A minibinder for a bacterial RES domain-containing protein

The starting design is a helical minibinder of 84 residues, set against a bacterial RES domain-containing protein. All structures and effects on binding described here are computed, not measured.

Target sequence: MSLVCWRIARDVYADLSGYGALLTGGRWNSPGRAVVYTALDASLAVLEVRVHLDLPPDLLPDDYVLMRIEAAVPPSIERVDVAPADPKAFGDDWLASGRTAALDVPSVLVPENRNLLINPAHPEAVAFSIAGKRPFGFDSRLWLDC

Starting design: GIYLKKAINVLRKLIKSGSKNEEKYANEIVKIVKLMNTDELIEFGRLVRRATEVMKFFQVDPSAYIYVFEKTLEELSKKGVTLQ

The two are predicted to dock like this:
């Protein structure tokens, strides 16, 4: 019955605060609302970070960690089967309502896979903890000079 | 050019520092940006814009990067150029 999800972050920001999404927004939230973005598969977490690394490799950060996030007893989760036309508006409503601790959504990159969004302000969010962190390096074969 | 390469080296330090010494590195970059020619400013501005978006994705406070970007745009404006 335990729930496992994964997040890659820079070491100093490897927490469950959702502060970055609060500052800049994300696909499912406007700025001003904290959300922790995770993937249900570690490989998906890697892919989702890789697609945002739009810099020459020698300029990229080198302090990434892979976080294993667990809930021994899963809290309330709302599942979205098909992404709505406006994911940001949907996510803002989900956060404002406080109706569940987490939102299970399709990945935009691999729709057969899931992202799990965690609302850190929800009372049940205390169920999630960081079970482990390890340094993570992207394999150099992920880069092609084109 | 020489100033583009120097600014990129300091930008690398800014990125790899995480949250430490951001103001120091940003101020160093701005001093170099003021010495760049138009071609260097265009290339650097595009690079800093990309770096800002990457850092936002990683939940880094982008203030230092925005400051550097804005100063780069100021120098381009003095030369009559709008960054595409």
């Amino acid at each position: 019955m335990s729930l496992v999800c994964w997040r890659i972050a820079r070491d100093v920001y490897a927490d469950l605060s959702g502060y970055g999404a609060l500052l800049t927004g994300g696909r499912w939230n406007s700025p001003g609302r904290a959300v922790v973005y995770t993937a249900l598969d570690a490989s998906l977490a890697v892919l989702e970070v890789r697609v945002h690394l739009d810099l020459p490799p020698d300029l990229l950060p080198d302090d990434y960690v892979l976080m294993r996030i667990e809930a021994a007893v899963p809290p309330s989760i709302e599942r979205v089967d098909v992404a709505p036309a406006d994911p940001k508006a949907f996510g803002d409503d989900w956060l404002a309502s406080g109706r569940t601790a987490a939102l299970d959504v399709p990945s935009v990159l691999v729709p057969e896979n899931r992202n799990l969004l965690i609302n850190p302000a929800h009372p049940e969010a205390v169920a999630f903890s960081i079970a482990g962190k390890r340094p993570f390096g992207f394999d150099s074969r992920l880069w092609l000079d084109c | 050019g020489i100033y583009l390469k120097k600014a990129i080296n300091v930008l690398r330090k800014l990125i790899k520092s995480g949250s430490k010494n951001e103001e120091k590195y940003a101020n160093e970059i701005v001093k170099i940006v003021k010495l760049m020619n138009t071609d260097e400013l265009i290339e650097f501005g595009r690079l800093v814009r990309r770096a800002t978006e990457v850092m936002k994705f990683f939940q880094v406070d982008p203030s230092a990067y925005i400051y550097v970007f804005e100063k780069t745009l100021e120098e381009l404006s003095k030369k009559g150029v709008t960054l595409q």

The binder sits on the target mainly through its first and third helices. From the first, Ile8, Arg12 and Ile15 gather around target Leu59, while Arg12 and Lys16 form salt bridges with target Asp58 and Asp62. From the third, Arg50 pairs with target Asp54, and Val54, Phe57 and Phe58 cover a largely nonpolar patch that includes target Val49, His52 and Leu53. The following loop reaches target Arg7 and Tyr13. Each trial makes substitutions in the best design so far, the parent, and is compared with it.

Q: Is predicted binding preserved when the binder takes Leu47 to Phe, Gln59 to Leu and Val60 to Ile?

A: No, it is reduced. Phe47, in the third helix, extends from target Leu59 to Leu55 and Pro56. In the loop, binder Leu59 gives up glutamine's hydrogen bond to target Arg7 and gains a backbone one to Tyr13, while Ile60 shifts from target Tyr13 to Arg10. Binder Ile15 also loses its backbone hydrogen bond to that arginine. The added nonpolar contact may not repay the lost polar bonds, but no substitution is isolated.

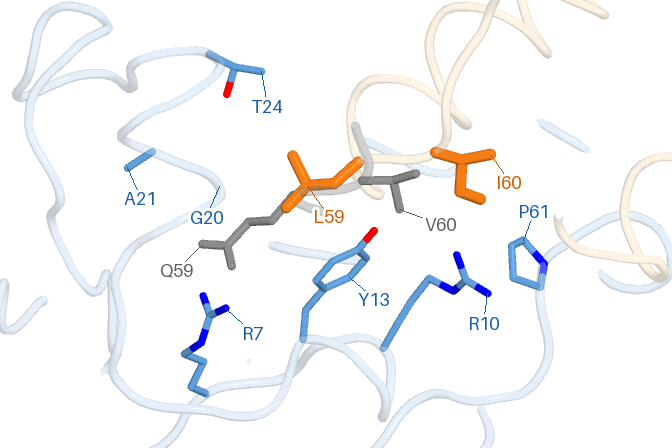
Binder Gln59 to Leu and Val60 to Ile near target Arg7, Arg10 and Tyr13, with old side chains gray, new ones orange and target residues blue. In every panel, a dashed line is a polar contact in that particular model; the text counts only contacts that most of the models share.

Q: Do Ile8 to Val and Arg50 to Phe hurt the binder's predicted binding?

A: Yes, badly. The variant has no reliable placement, so only the old contacts can guide us. Valine shortens a side chain that rests on target Leu59, and phenylalanine cannot reproduce arginine's salt bridge and backbone hydrogen bond with target Asp54. Either loss could matter.

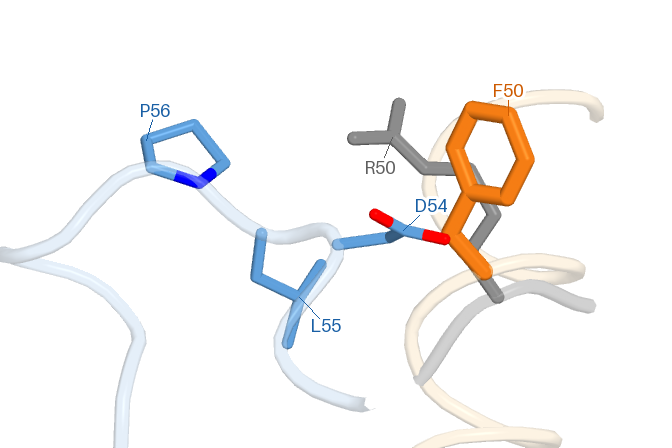
Binder Arg50 to Phe beside target Asp54, Leu55 and Pro56.

Q: What is the expected binding outcome of Met55 to Val in the binder's third helix?

A: Probably unchanged binding. Methionine lies against target Pro61, whereas the shorter valine finds no lasting partner, and binder Lys16 loses its salt bridge to target Asp62. Both contacts seem dispensable here. With no gain, the starting design remains the parent.

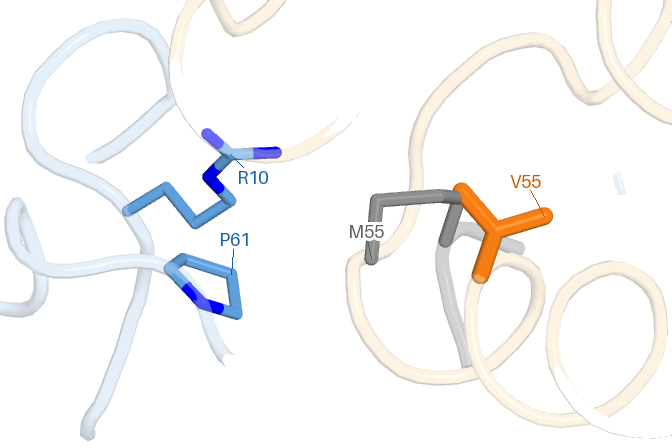
Binder Met55 to Val near target Arg10 and Pro61.

Q: With Lys16 to Glu, Phe57 to Gln and Phe58 to Tyr, is the binder predicted to become less sticky?

A: Yes, much less, and its position becomes uncertain. Glu16 puts a negative charge where lysine meets target Asp62. Gln57 removes a ring from target Val49 and His52, and Tyr58 brings a hydroxyl to a site lined by Val49, Leu53 and Tyr64. Charge repulsion and added polarity are both plausible causes.

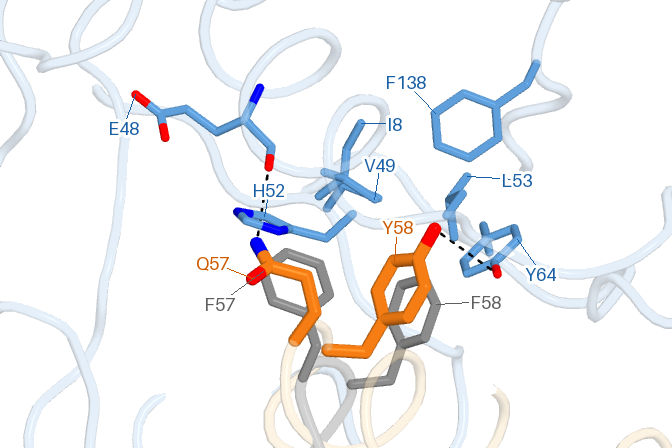
Binder Phe57 to Gln and Phe58 to Tyr near target Val49, His52, Leu53 and Tyr64.

Q: What consequence does Ser19 to Leu, in the loop after the binder's first helix, have for modelled binding?

A: Binding becomes stronger. Serine only grazes target Val12 and Tyr13, while leucine packs against both. A larger nonpolar side chain probably covers surface that serine leaves exposed. This variant becomes the parent.

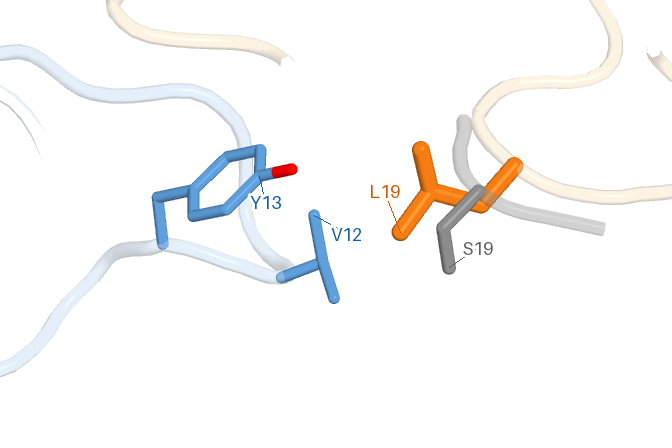
Binder Ser19 to Leu beside target Val12 and Tyr13.

Q: Does predicted binding survive Ala51 to Asp, Phe57 to Ala and Asp61 to Glu in the binder?

A: No, it is greatly reduced, and no dependable complex emerges. Asp51 places a charge where alanine touches target Leu55, and Ala57 strips away the ring lying on target Val49 and His52. Both seem poorly suited to nonpolar packing. Glu61 lengthens a loop residue that only brushes target Tyr13, and its share is unknown.

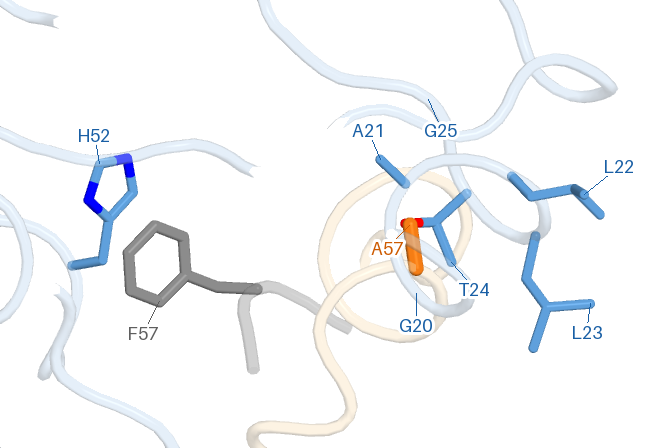
Binder Phe57 to Ala, laid onto the parent's pose, near target Leu23, Thr24 and His52.

Q: Do Lys16 to Leu, Leu47 to Glu and Ala51 to Thr harm the binder's modelled binding?

A: Yes, severely, leaving no trustworthy pose. Leucine cannot make lysine's bonds to target Asp62 and the Leu60 backbone. Glu47 and Thr51 bring polar groups to positions that rest on target Leu59 and Leu55. The trio may therefore spoil both the polar and the greasy parts of the fit.

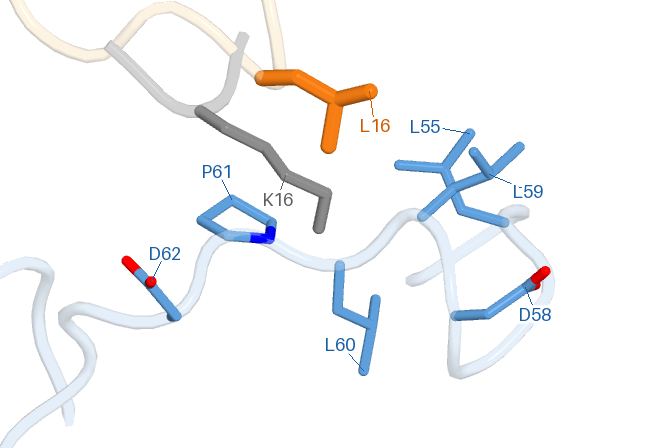
Binder Lys16 to Leu near target Asp58, Leu60 and Asp62.

Q: What outcome is expected from Gln59 to Glu in the binder's loop?

A: Probably diminished binding. The hydrogen bond to target Arg7 becomes a salt bridge, and packing on target Gly20 and Ala21 remains. These contacts do not explain the decline, though pulling a charge out of water carries a cost that a salt bridge does not always repay.

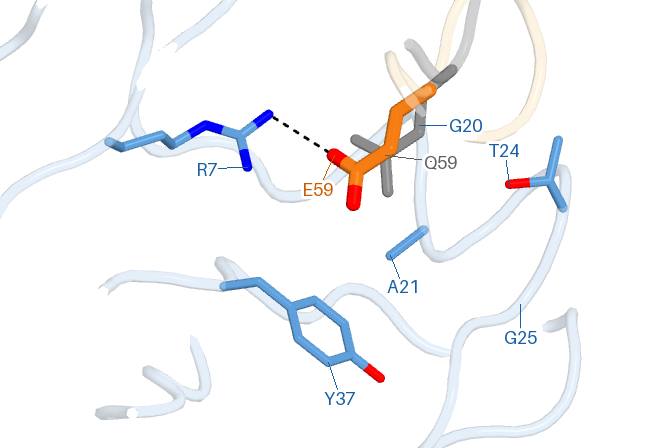
Binder Gln59 to Glu near target Arg7, Gly20 and Ala21.

Q: Would Ile15 to Lys, Leu19 to Glu and Arg50 to Thr leave the binder less sticky in the prediction?

A: Yes, far less, with no convincing placement. Charges replace the nonpolar side chains lying on target Leu59 and Pro61 and on Val12 and Tyr13, and threonine cannot form a salt bridge with target Asp54. Any of these could contribute.

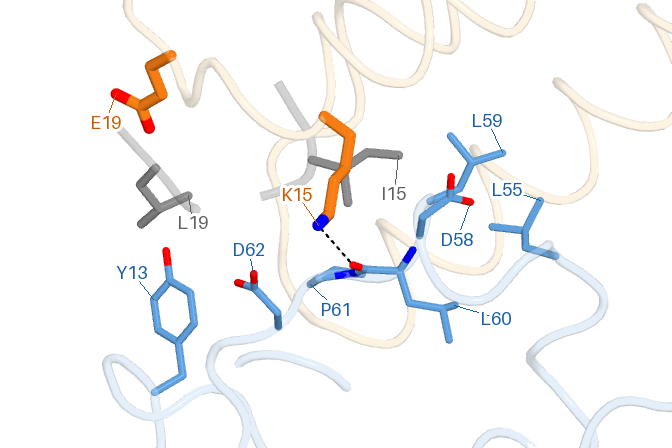
Binder Ile15 to Lys and Leu19 to Glu near target Tyr13, Leu59 and Pro61.

Q: What does Gly18 to Ala, in the binder's first loop, do to computed binding?

A: Binding becomes weaker. Glycine skims target Arg10 and Asp63, and alanine adds only a faint touch on Val12. The contacts offer no explanation, although this parent's loop may benefit from glycine's backbone freedom.

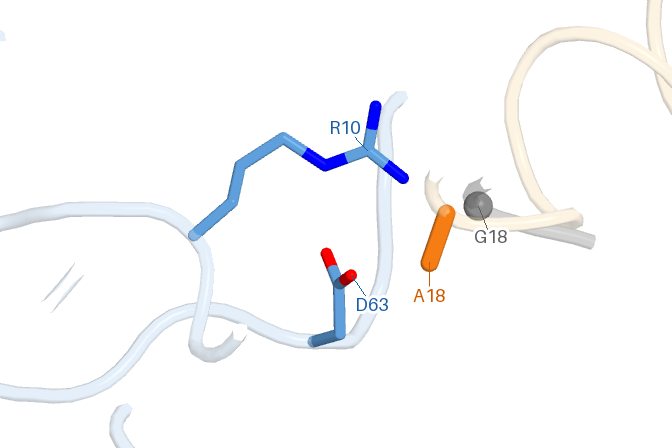
Binder Gly18 to Ala near target Arg10 and Asp63.

Q: Is modelled binding preserved when the binder takes Leu19 to Val, Leu47 to Phe and Phe57 to Trp?

A: No, it falls sharply. Val19 still meets target Val12 and Tyr13, and Phe47 adds target Pro56 to Leu59. Trp57 keeps phenylalanine's partners, reaches target Glu48 and hydrogen bonds to His52. Binder Lys16 even gains a bond to the target Asp58 backbone. The contacts leave the drop unexplained, a reminder that touching more need not mean fitting better.

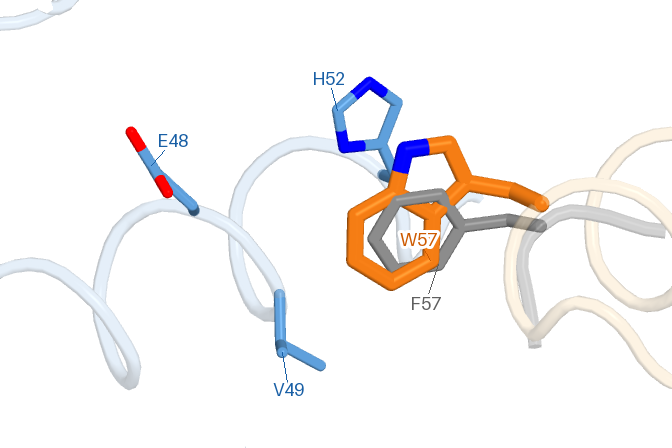
Binder Phe57 to Trp beside target Glu48, Val49 and His52.

Q: Do Gly18 to Ala, Phe58 to Leu and Gln59 to Glu together hurt the binder's predicted binding?

A: No, they help. Ala18 still makes only glancing contact. Leu58 keeps target Leu53 and Tyr64, leaves Arg10 and Val49, and picks up Pro61. Glu59 forms its salt bridge with target Arg7 and now also hydrogen bonds to the Ala21 backbone, while the backbone of binder Lys56 bonds to target Thr24.

Ala18 and Glu59 each fare worse alone on this same parent, so the smaller Leu58 may let the neighboring loop settle differently. It is never tried alone, however, and the gain belongs to the combination. All three pass into the new parent.

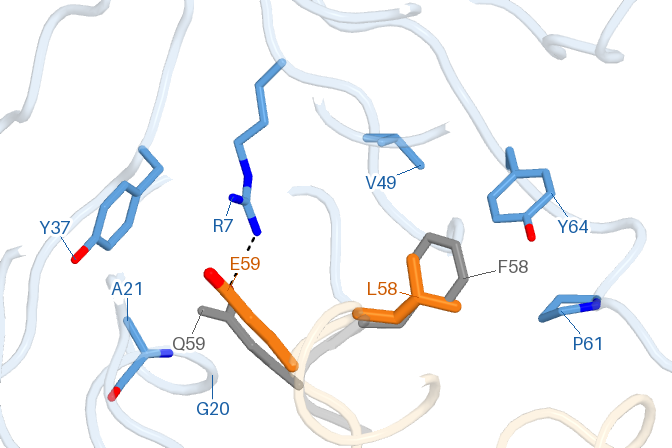
Binder Phe58 to Leu and Gln59 to Glu near target Arg7, Ala21, Pro61 and Tyr64.

Q: What is the expected binding outcome of Ile66 to Glu in the binder's fourth helix?

A: Probably no real change. Neither side chain keeps contact with the target, which likely explains why so different a chemistry is tolerated. The parent retains Ile66.

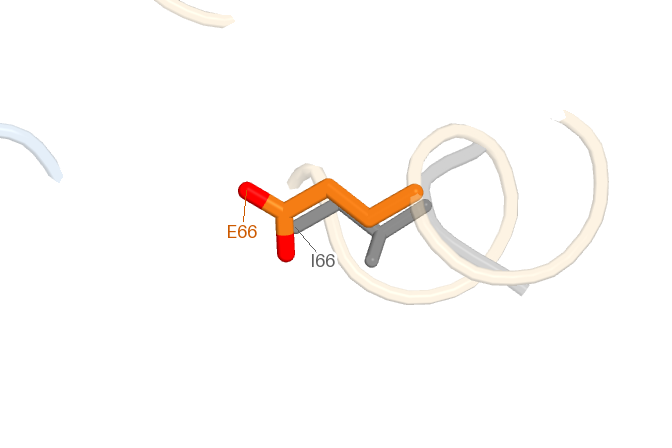
Binder Ile66 to Glu, with no target residue close enough to be drawn.

Q: With Val54 to Met and Met55 to Ala, is the binder predicted to become less sticky?

A: No, it becomes stickier. Met54 keeps valine's contacts with target Leu53 and Leu55, leaves Asp54, and reaches Leu60 and Pro61. Ala55 gives up target Pro61 and just brushes Thr24. Nearby, binder Leu58 moves from target Leu53 and Pro61 to Val49 and His52, Phe57 lets go of Val49, and Ile8 packs on target Leu59. The flexible methionine may fill this nonpolar patch better from position 54, with alanine making room, but their effects are not separated. Both enter the parent.

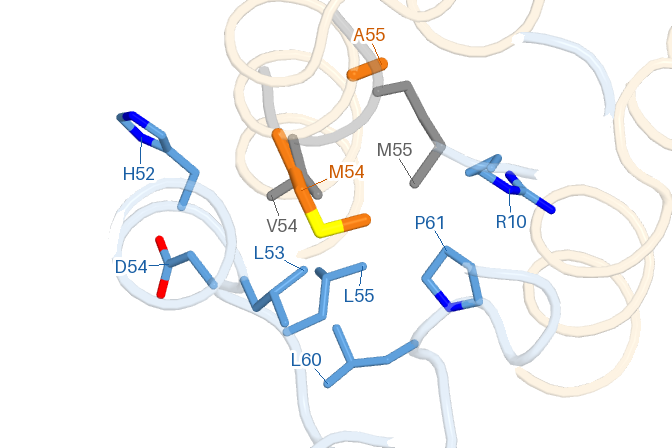
Binder Val54 to Met and Met55 to Ala near target Leu53, Leu55, Leu60 and Pro61.

Q: What consequence do Lys16 to Leu and Arg50 to Tyr have for the binder's computed binding?

A: Binding becomes much weaker. Leu16 loses the bonds to target Asp62 and the Leu60 backbone. Tyr50 lies on target Asp54 and Leu55 without arginine's salt bridge or hydrogen bond. Binder Arg12 also loses its salt bridge to target Asp58, and Ile15 and Met54 lose some packing. New contacts from binder Leu47 and Pro62 evidently do not compensate, which suggests that this acidic stretch prefers positive partners.

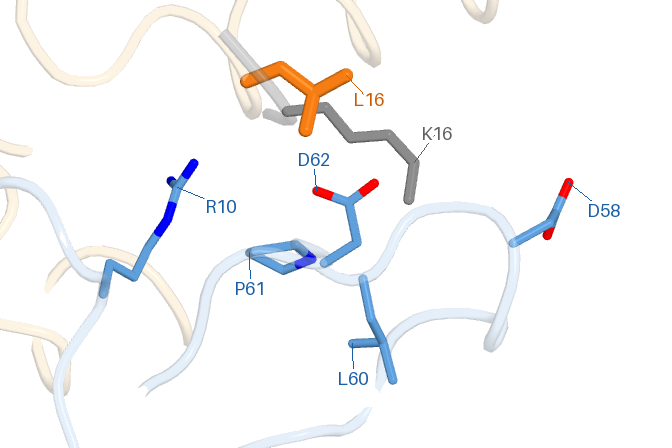
Binder Lys16 to Leu near target Arg10, Leu60, Pro61 and Asp62.

Q: Is predicted binding preserved with Lys56 to His in the binder's third helix?

A: No, it is greatly reduced. Lysine bonds to target Thr24 through its backbone, while histidine both hydrogen bonds to and packs against that residue. Binder Met54, though, loses target Leu60. The ring may nudge the helix out of place, but the contacts hardly account for so large a fall.

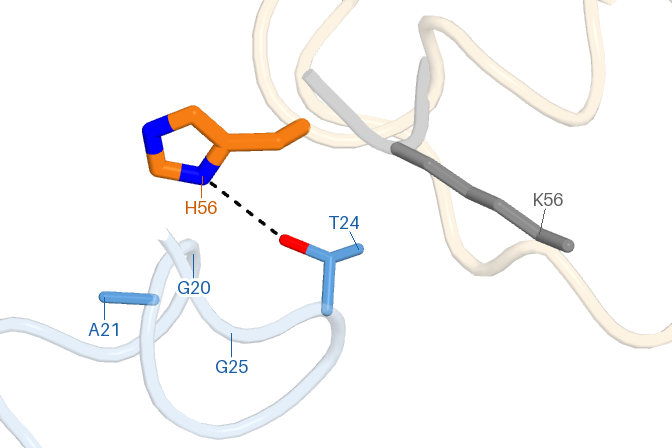
Binder Lys56 to His near target Gly20, Ala21 and Thr24.

Q: Do Ala18 to Gln, Leu19 to Gln and Val60 to Ile hurt the binder's modelled binding?

A: Yes, heavily. Gln18 now rests on target Asp63. Gln19 hydrogen bonds to target Tyr13 but abandons Val12, and Ile60 again moves from Tyr13 to Arg10. Binder Asp61 loses its backbone bond to target Tyr13, and Met54 loses target Leu60. Poorer nonpolar cover around Val12 and Tyr13 is a reasonable guess, without singling out one substitution.

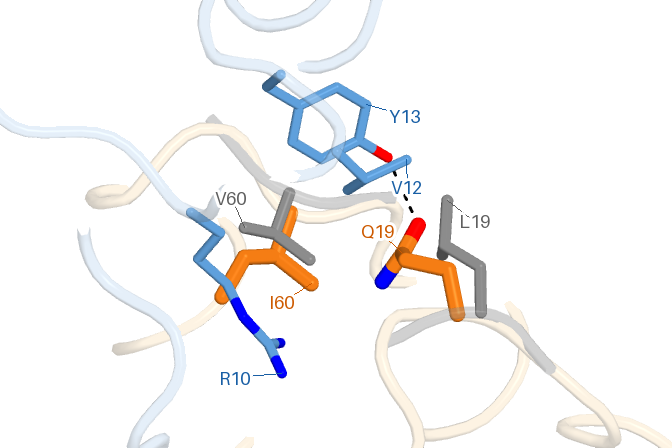
Binder Leu19 to Gln and Val60 to Ile near target Arg10, Val12 and Tyr13.

Q: What outcome is expected from Lys16 to Glu and Ala55 to Lys in the binder?

A: Probably much diminished binding, with no credible pose. Glu16 would face the like charge of target Asp62, and Lys55 puts a long, charged side chain next to Met54 and its nonpolar patch. Either could unsettle the interface.

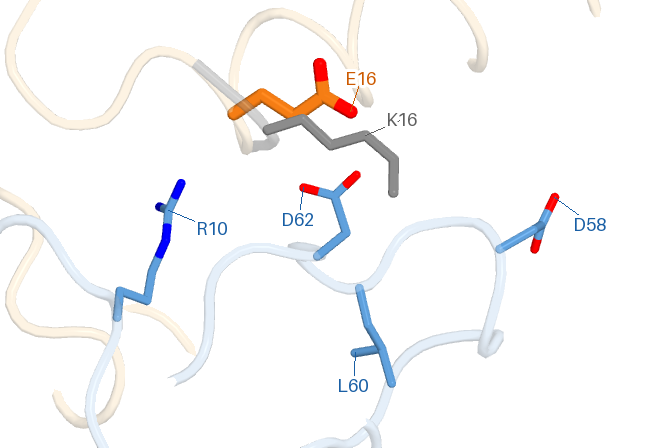
Binder Lys16 to Glu near target Arg10, Asp58, Leu60 and Asp62.

The best design overall is the parent formed by Val54 to Met and Met55 to Ala, which also carries Gly18 to Ala, Ser19 to Leu, Phe58 to Leu and Gln59 to Glu. It is predicted to bind far better than the starting design, and its interface is modelled with confidence.

Final design: GIYLKKAINVLRKLIKSALKNEEKYANEIVKIVKLMNTDELIEFGRLVRRATEMAKFLEVDPSAYIYVFEKTLEELSKKGVTLQ

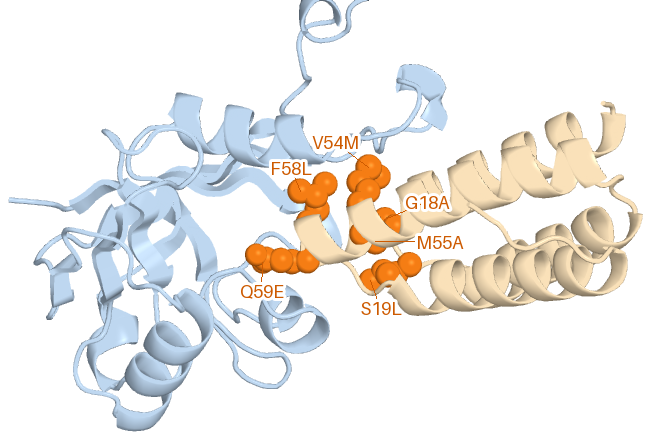
The whole final complex, with the target pale blue, the binder pale orange and side chains that differ from the start as orange spheres.

What, then, does this target want? The predictions favor a nonpolar center, with binder Ile8, Ile15 and Leu47 around target Leu59, a small Ala51 on Leu55, and Phe57 and Leu58 over His52 and Val49. They favor Met54 reaching target Leu53, Leu55, Leu60 and Pro61, paired with a small residue at binder position 55. Target Val12 and Tyr13 suit nonpolar cover from binder Leu19, the one gain traced to a single substitution, with Val60 alongside.

Around that center, the predictions favor positive side chains at binder positions 12, 16 and 50, facing target Asp58, Asp62 and Asp54. Binder Glu59 suits target Arg7, but is favored only in company with Ala18 and Leu58.

They disfavor histidine in place of binder Lys56. On the less direct evidence of combined substitutions, they also discourage removing the positive charges, putting polar groups on the nonpolar patches, and using bulkier side chains at binder positions 47, 57 and 60.